The target is an excisionase family DNA binding protein from Actinomycetes, and the sequence used here may be a single domain of it. The binder, a nanobody (VHH), sits on a largely helical site with a nonpolar center and charged edges.

Target sequence: MEVYTPSEAAEKLKVPESWLRKKATQRAVPCTFIGKHLRFTAEDLVQIVHEGAQEAVRDKHSDSGGRHTTNRKRRR

Starting nanobody: QVQLVESGGGLVQPGGSLRLSCAASGFTVRDHIMSWVRQAPGEGFEWVSSILPDGTIYDGDSAKGRFTTSRDDAKNTLYLQMSNLQPEDTGVYYCATVVGFDDGHLRFSWGQGTQVTVSS

Co-folded model of the target and the binder:
């Protein structure tokens, strides 16, 4: 089973290692422990990317540029 | 800088096959987790597959058994070979990768997409 350290995982994900460790501590991302050492599998990384992509699309879609096409939303 | 261009879509009959391409520039595809996603009209994005730098491929349910993801490092290009296409596979297909990190969120680069239409 190929596993990545938090540093290696963060580099592949293009995120700060501190953020990744924080999310793992919060159980907000999938991760794997071998003993007390935090690790990530390839599947963990893909799931993190997948969830990040869903968030990015959802934010853009729900935000619609932060407003409707009328005057009340564009100046924020 | 980073640019992704999908191509190879078209109109096919049910049971048909297509090969999609994603030509990348501004970065090396082998160094990124690369993904295929799709969007049917009026639907959200559906994850199709991903390929990691080491070549490991993770397929979503829609790709399993029918689609094959591959990468040509010399051409800096990602491929999706689709077979046994069905009407529910109709949609716009995008390749995507993380290009940055902004305020606690992954920032993605997407191509403009390539239309796949499966209809008799």
């Amino acid at each position: 089973m190929e596993v990545y350290t938090p540093s290696e995982a963060a580099e592949k994900l293009k995120v700060p290692e501190s953020w990744l460790r924080k999310k793992a501590t919060q159980r907000a991302v999938p991760c794997t422990f071998i003993g007390k050492h935090l690790r990530f599998t390839a599947e963990d990384l893909v799931q993190i990317v997948h969830e990040g992509a869903q968030e990015a699309v959802r934010d853009k879609h729900s935000d619609s540029g932060g407003r409707h096409t009328t005057n009340r939303k564009r100046r924020r | 800088q980073v640019q992704l261009v999908e191509s190879g879509g078209g109109l096919v009959q049910p049971g048909g096959s297509l090969r999609l391409s994603c030509a990348a520039s501004g970065f090396t595809v082998r160094d990124h987790i690369m993904s295929w996603v799709r969007q049917a009209p009026g639907e959200g994005f559906e994850w199709v597959s991903s390929i990691l730098p080491d070549g490991t491929i993770y397929d979503g349910d829609s790709a399993k058994g029918r689609f094959t993801t591959s990468r040509d490092d010399a051409k800096n290009t990602l491929y999706l070979q689709m077979s046994n296409l069905q009407p529910e596979d109709t949609g716009v297909y995008y390749c995507a990768t993380v290009v940055g990190f902004d305020d606690g969120h992954l920032r993605f680069s997407w191509g403009q997409g390539t239309q796949v239409t499966v209809s008799s």

Residues are numbered sequentially along each chain, not by an antibody scheme. All structures and outcomes described here are computational predictions, and none comes from an experiment.

At the start, binder I33, L52 and F108 lie along the target helix bearing A42, L45, V46, V49, G52 and A53. Binder H32, V98 and F101 cover the neighboring target segment from K14 to W19. Each trial mutates the incumbent, the best design so far, and is compared with it.

## Trial 1: Y58D

Y58D in CDR2 has no clear predicted effect and is not retained. The tyrosine rests against target E43 and V46, and aspartate keeps both contacts while bringing its negative charge close to that of E43. The aromatic ring therefore appears dispensable.

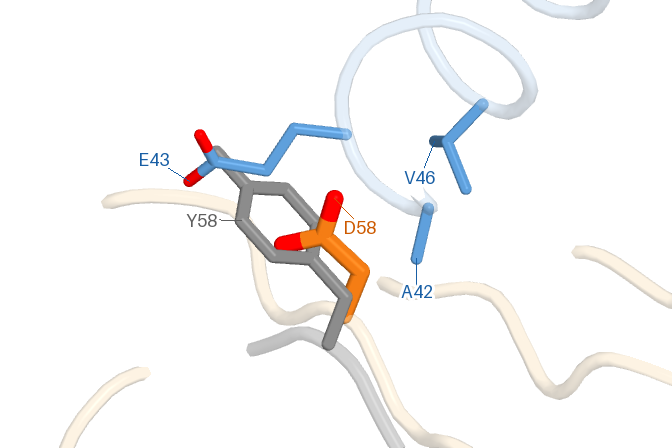
Y58D beside target A42, E43 and V46, with the old side chain in gray, the new one in orange and target residues in blue. These views use one predicted model apiece and draw its polar contacts as dashes; the text goes by what most predictions agree on, which may be fewer bonds.

## Trial 2: L106T

The CDR3 mutation L106T underperforms in silico, so leucine stays. Leucine lies against target G52, whereas threonine only grazes G52 and V15. A shorter, more polar side chain probably covers this nonpolar surface less well.

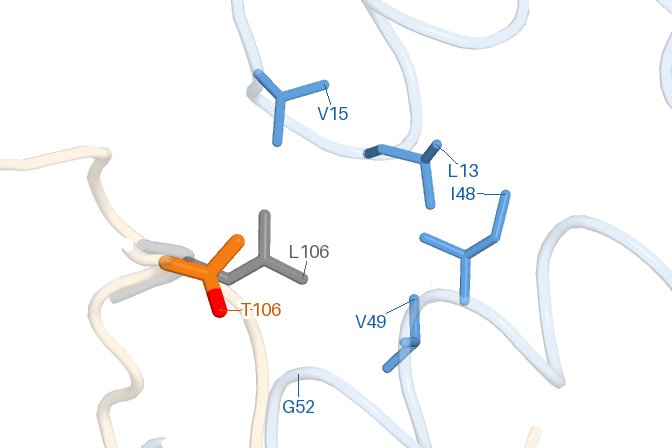
L106T with target L13, V15, I48, V49 and G52.

## Trial 3: I33M

For I33M in CDR1, the predicted effect is negative. Isoleucine sits on L45 and V49 of the target helix, but methionine cannot be placed reliably, leaving no new contacts to compare. Its longer, more flexible chain may fit this spot poorly. I33 is kept.

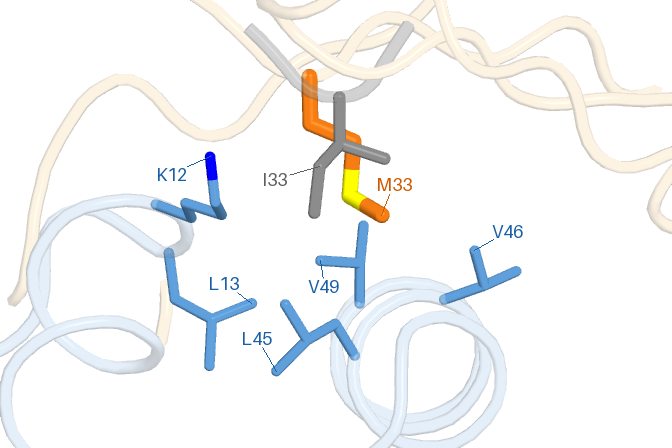
I33M near target K12, L13, L45, V46 and V49.

## Trial 4: T56V

T56V in CDR2 outperforms the starting design in silico and gives the new incumbent. Threonine has no stable contact with the target, while valine packs against target E2. Nearby, binder Y58 gains a hydrogen bond to target E43. Exchanging a hydroxyl for a methyl group preserves the branched shape and may help this part of CDR2 settle onto the target.

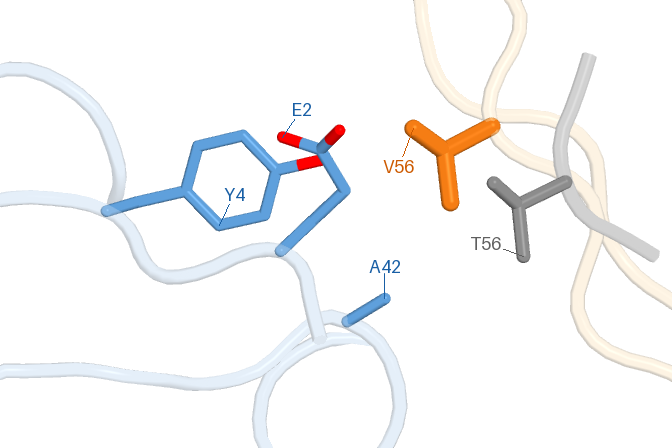
T56V with target E2, Y4 and A42.

## Trial 5: H105R

With H105R in CDR3, the design is about level with the incumbent, which stands. Histidine only brushes target E55, and the longer, positively charged arginine forms a salt bridge with target D59. However, binder V56 loses its contact with target E2, and binder Y58 its hydrogen bond to E43. The gain and the losses may cancel.

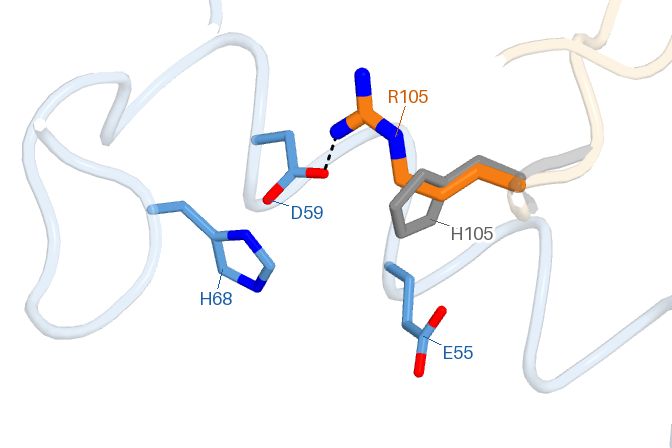
H105R near target E55, D59 and H68.

## Trial 6: D103M

The predicted effect of D103M in CDR3 is neutral, and the mutation is not carried forward. Neither side chain engages the target consistently, which may explain why removing the charge matters little. Elsewhere, binder H105 gains a hydrogen bond to target E55, and binder V56 parts from target E2.

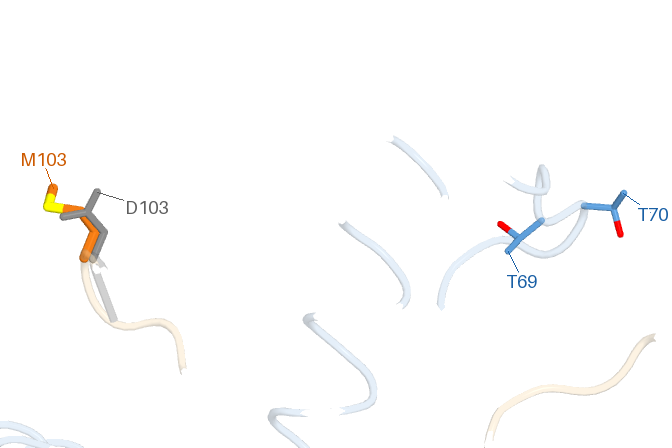
D103M with target T69 and T70.

## Trial 7: L52P, L106G and F108G

Combining L52P in CDR2 with L106G and F108G in CDR3 has a strongly negative predicted effect, and all are discarded. In the incumbent, L52 contacts target Y4 and A42, L106 lightly touches target L13, V15, V49 and A56, and F108 covers target V49, G52 and A53. The variant has no dependable binding geometry. Lost nonpolar surface and altered backbone flexibility are plausible causes, but the individual mutations cannot be separated.

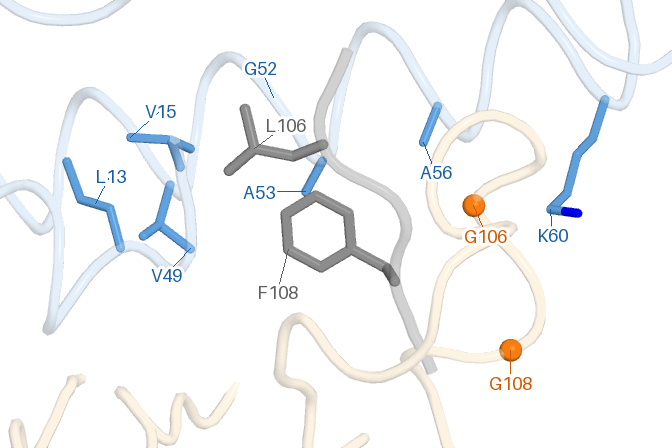
F108G and L106G, with the variant laid onto the earlier design's pose, near target L13, V15, V49, G52, A53 and A56.

## Trial 8: H32D, I33Y and D54V

The variant with H32D and I33Y in CDR1 and D54V in CDR2 underperforms in silico by a wide margin and is dropped. Beforehand, H32 lies against target K14, I33 against target K12, L45 and V49, and D54 hydrogen-bonds to target Y4. The placement of the new residues is uncertain. Crowding by tyrosine or loss of the hydrogen bond could contribute, though neither is tested alone here.

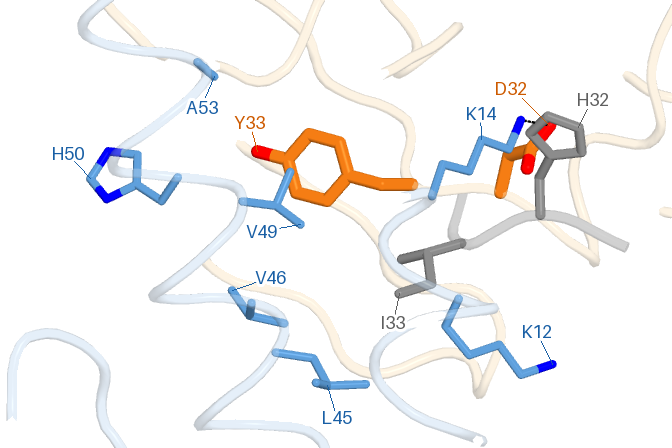
I33Y and H32D with target residues including K12, K14, L45 and V49.

## Trial 9: L52F, L106F and F108H

Together, L52F, L106F and F108H have a negative predicted effect and are not retained. Binder F52 adds target K12, L45 and V46 to the leucine's contacts, and F106 replaces a light touch with packing against target L13, V15, V29 and I48. Binder H108 gives up target A53 but hydrogen-bonds to the I48 backbone.

The nanobody also shifts, separating its P53 from target K12 and breaking the hydrogen bond from its D54 to target Y4. The new contacts may come at the expense of the overall fit.

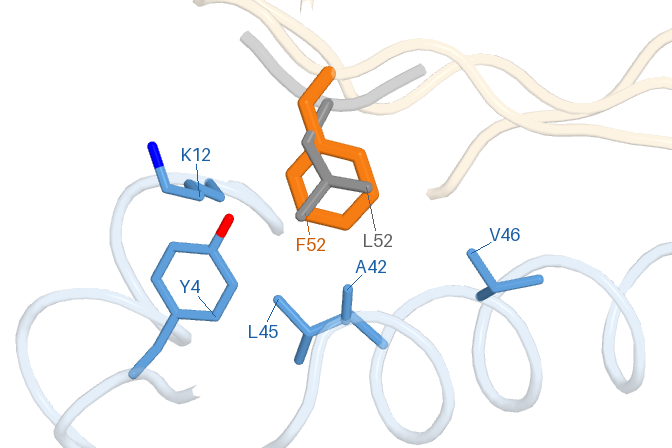
L52F among target Y4, K12, A42, L45 and V46.

## Trial 10: P53L, D103E and G104S

P53L in CDR2, with D103E and G104S in CDR3, leaves the prediction essentially unchanged, and the incumbent remains. Leucine only skims target K12, where proline was in close contact. In a shifted pose, binder E103 and S104 make backbone hydrogen bonds to target K23, and binder D102 and L106 engage target W19. These gains may be offset as binder I33 leaves target K12, and target Y4 loses its packing with L52 and its hydrogen bond with D54.

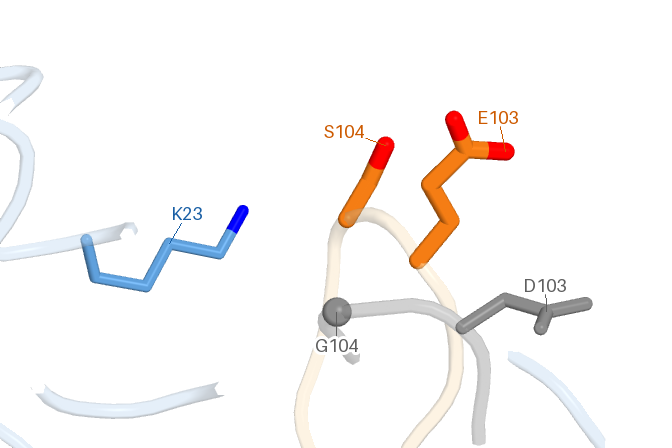
D103E and G104S near target K23, with the old binder laid onto the new pose.

## Trial 11: V98I

V98I in CDR3 underperforms the incumbent in silico, and valine is kept. Valine leans on target K14, whereas isoleucine contacts L13 instead, and binder V56 loses target E2. The side chain grows by only one carbon, which suggests that this position has little spare room.

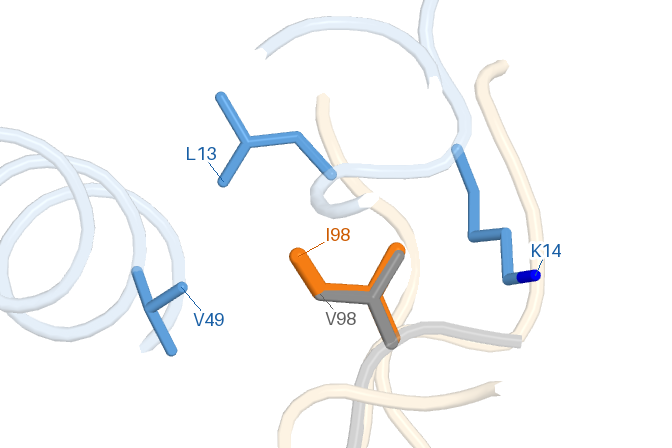
V98I beside target L13, K14 and V49.

## Trial 12: D54F

The predicted effect of D54F in CDR2 is negative, so D54 stays. Aspartate packs against target Y4 and hydrogen-bonds to it, despite lying near the like charge of target E2. Phenylalanine finds no lasting contact. Binder L52 also loses target Y4, V56 loses target E2, and D31 loses its backbone hydrogen bond to target K14, although binder Y58 and V98 gain packing. The bond to Y4 seems worth more than relief of the charge repulsion.

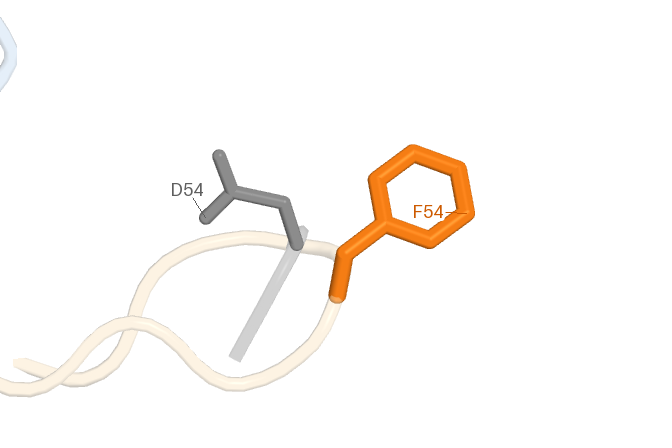
D54F, with the old binder laid onto the new pose and no target residue near enough to be drawn.

## Trial 13: P53E

In silico, the CDR2 mutation P53E underperforms and is set aside. Glutamate preserves the proline's packing against target K12 and adds a salt bridge to it, while binder H105 gains a hydrogen bond to target E55. These contacts do not explain the result. One possibility is that a charged side chain is costly to shield from water here.

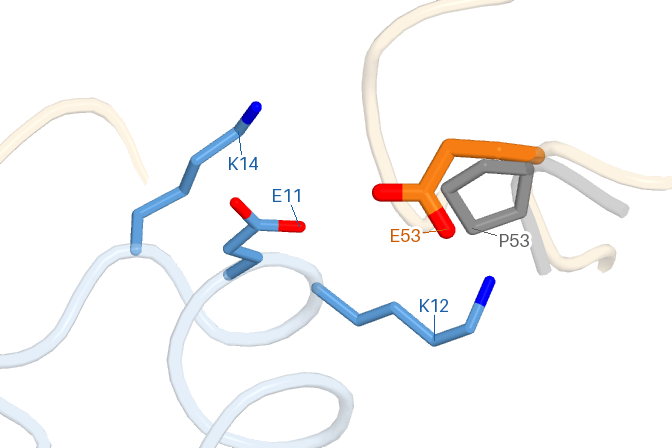
P53E near target E11, K12 and K14.

## Trial 14: I33L

I33L in CDR1 performs about as well as the incumbent in silico and does not replace it. Leucine holds target L45 and V49 but not K12, and binder V98 gains contact with target V49. Taken with I33M, this suggests that the patch prefers a branched aliphatic side chain, with some freedom in where it branches.

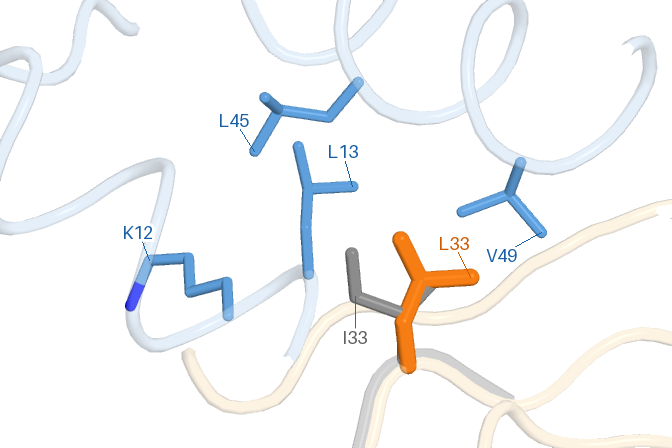
I33L with target K12, L13, L45 and V49.

## Trial 15: D31N, H105R and L106M

For D31N in CDR1 with H105R and L106M in CDR3, the predicted effect is positive, and all three enter the incumbent. N31 keeps the backbone hydrogen bond to target K14, and R105 trades a glancing contact with target E55 for a salt bridge to D59. Where leucine made only marginal contact, M106 packs against target L13, V15, I48 and V49.

Flexible methionine plausibly reaches further into this hydrophobic patch. Since H105R alone was neutral, L106M is a likely contributor, but its effect is not isolated.

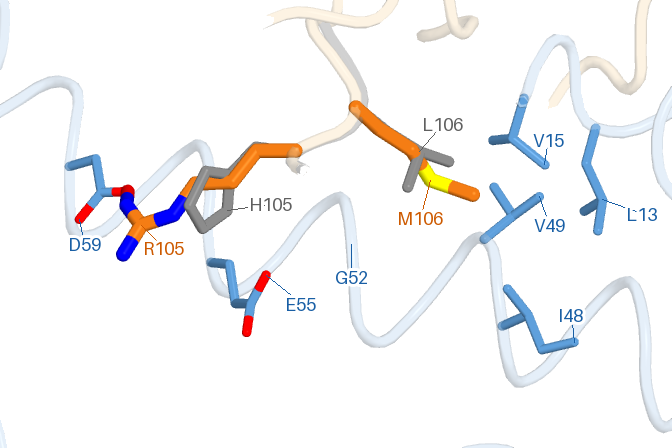
L106M and H105R with target residues including L13, V15, I48, V49, E55 and D59.

## Trial 16: Y58V

Y58V in CDR2 outperforms the incumbent in silico and is carried forward. Valine retains the tyrosine's contacts with target E43 and V46 and adds A42, while binder D54 gains packing against target Y4. A compact nonpolar side chain may let CDR2 sit more snugly on the helix. Aspartate, also small, gave no such benefit, perhaps because of its charge beside E43.

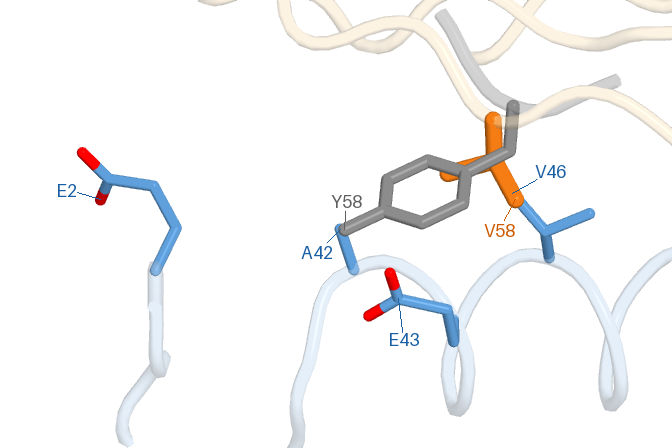
Y58V beside target E2, A42, E43 and V46.

## Trial 17: H32Y, S50N and F108W

The combination of H32Y, S50N and F108W, one in each CDR, underperforms in silico and is not adopted. Each new side chain keeps its predecessor's target contacts: Y32 with K14, N50 with V46, and W108 with V49, G52 and A53. Binder N50 also hydrogen-bonds to target H50. However, binder I33 loses target V49 and binder V98 loses target K14, suggesting that the added bulk, taken together, disturbs neighboring packing.

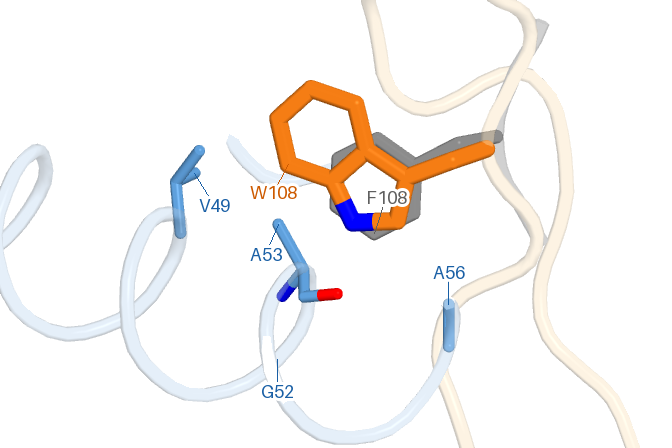
F108W with target V49, G52, A53 and A56.

## Trial 18: P53K

P53K in CDR2 has a large negative predicted effect, and proline is retained. Lysine makes only faint contact with target K12, against which proline packs, and binder D54 loses its packing on target Y4. Both charges have now fared poorly at this position. Repulsion from K12 may explain why lysine costs more than glutamate did.

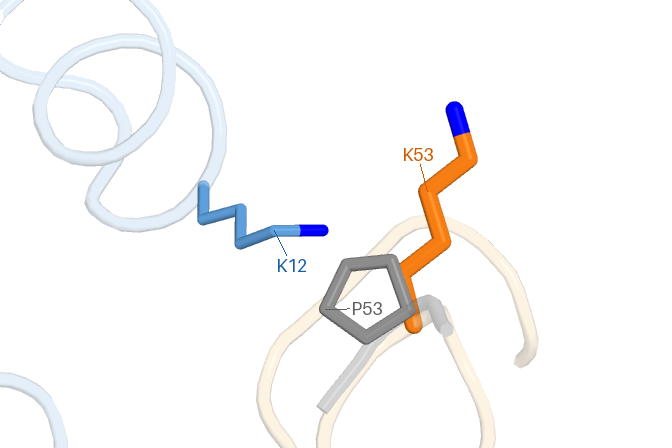
P53K next to target K12.

## Trial 19: N31D

The CDR1 reversion N31D is neutral in silico, and the incumbent keeps N31. Both residues make a backbone hydrogen bond to target K14, which appears indifferent to the side chain's charge. This suggests that the gain in trial 15 came mainly from CDR3.

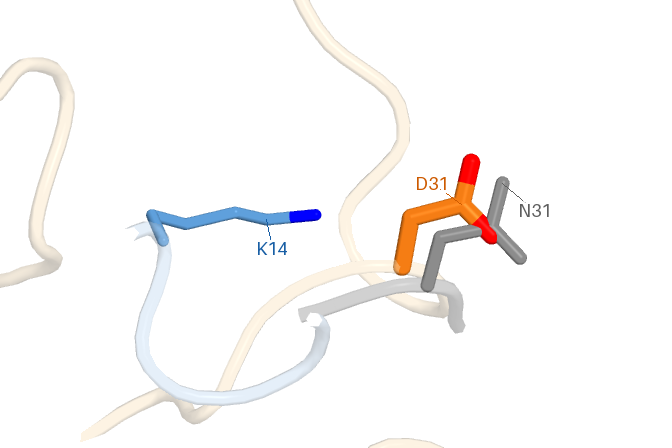
N31D next to target K14.

## The resulting design

The best design overall is that of trial 16, carrying D31N, T56V, Y58V, H105R and L106M. It far outperforms the starting nanobody in silico, and its interface is predicted with confidence.

Final sequence: QVQLVESGGGLVQPGGSLRLSCAASGFTVRNHIMSWVRQAPGEGFEWVSSILPDGVIVDGDSAKGRFTTSRDDAKNTLYLQMSNLQPEDTGVYYCATVVGFDDGRMRFSWGQGTQVTVSS

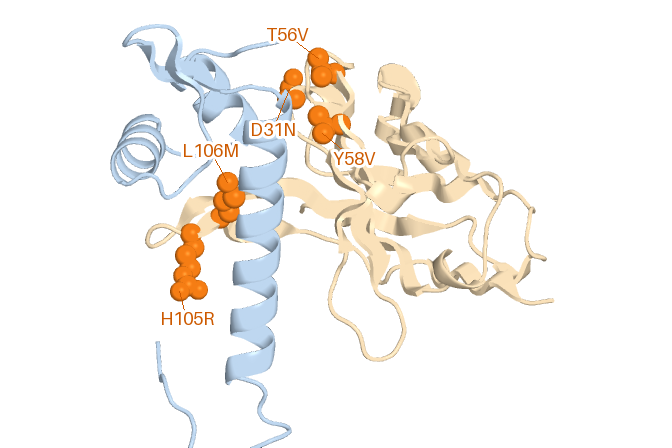
The whole final complex, with the target in pale blue, the binder in pale orange and side chains that differ from the start as orange spheres.

## What the target asks of a binder

The predictions favor nonpolar side chains closely sized to the target helix and its adjoining patch. These are isoleucine or leucine at binder position 33 against target L45 and V49, valine at 58 against target A42 and V46, and valine at 98 beside target K14. Binder L52, M106 and F108 also belong to the favored interface, though their support comes largely from combined mutations. Binder F45, W47 and F101 make further contacts but are untested.

At the edges, the predictions favor a CDR2 with proline at 53 against target K12, aspartate at 54 bonded to target Y4, and valine at 56 near target E2. Binder positions 31, 103 and 105 tolerate the substitutions tried.

They disfavor charge at 53, especially positive charge, a short polar residue at 106, methionine at 33, extra bulk at 54 or 98, and stripping several hydrophobic side chains at once. An added salt bridge or hydrogen bond is not sufficient for a predicted gain on this target, and the designs that improve are those that add packing while preserving the surrounding fit.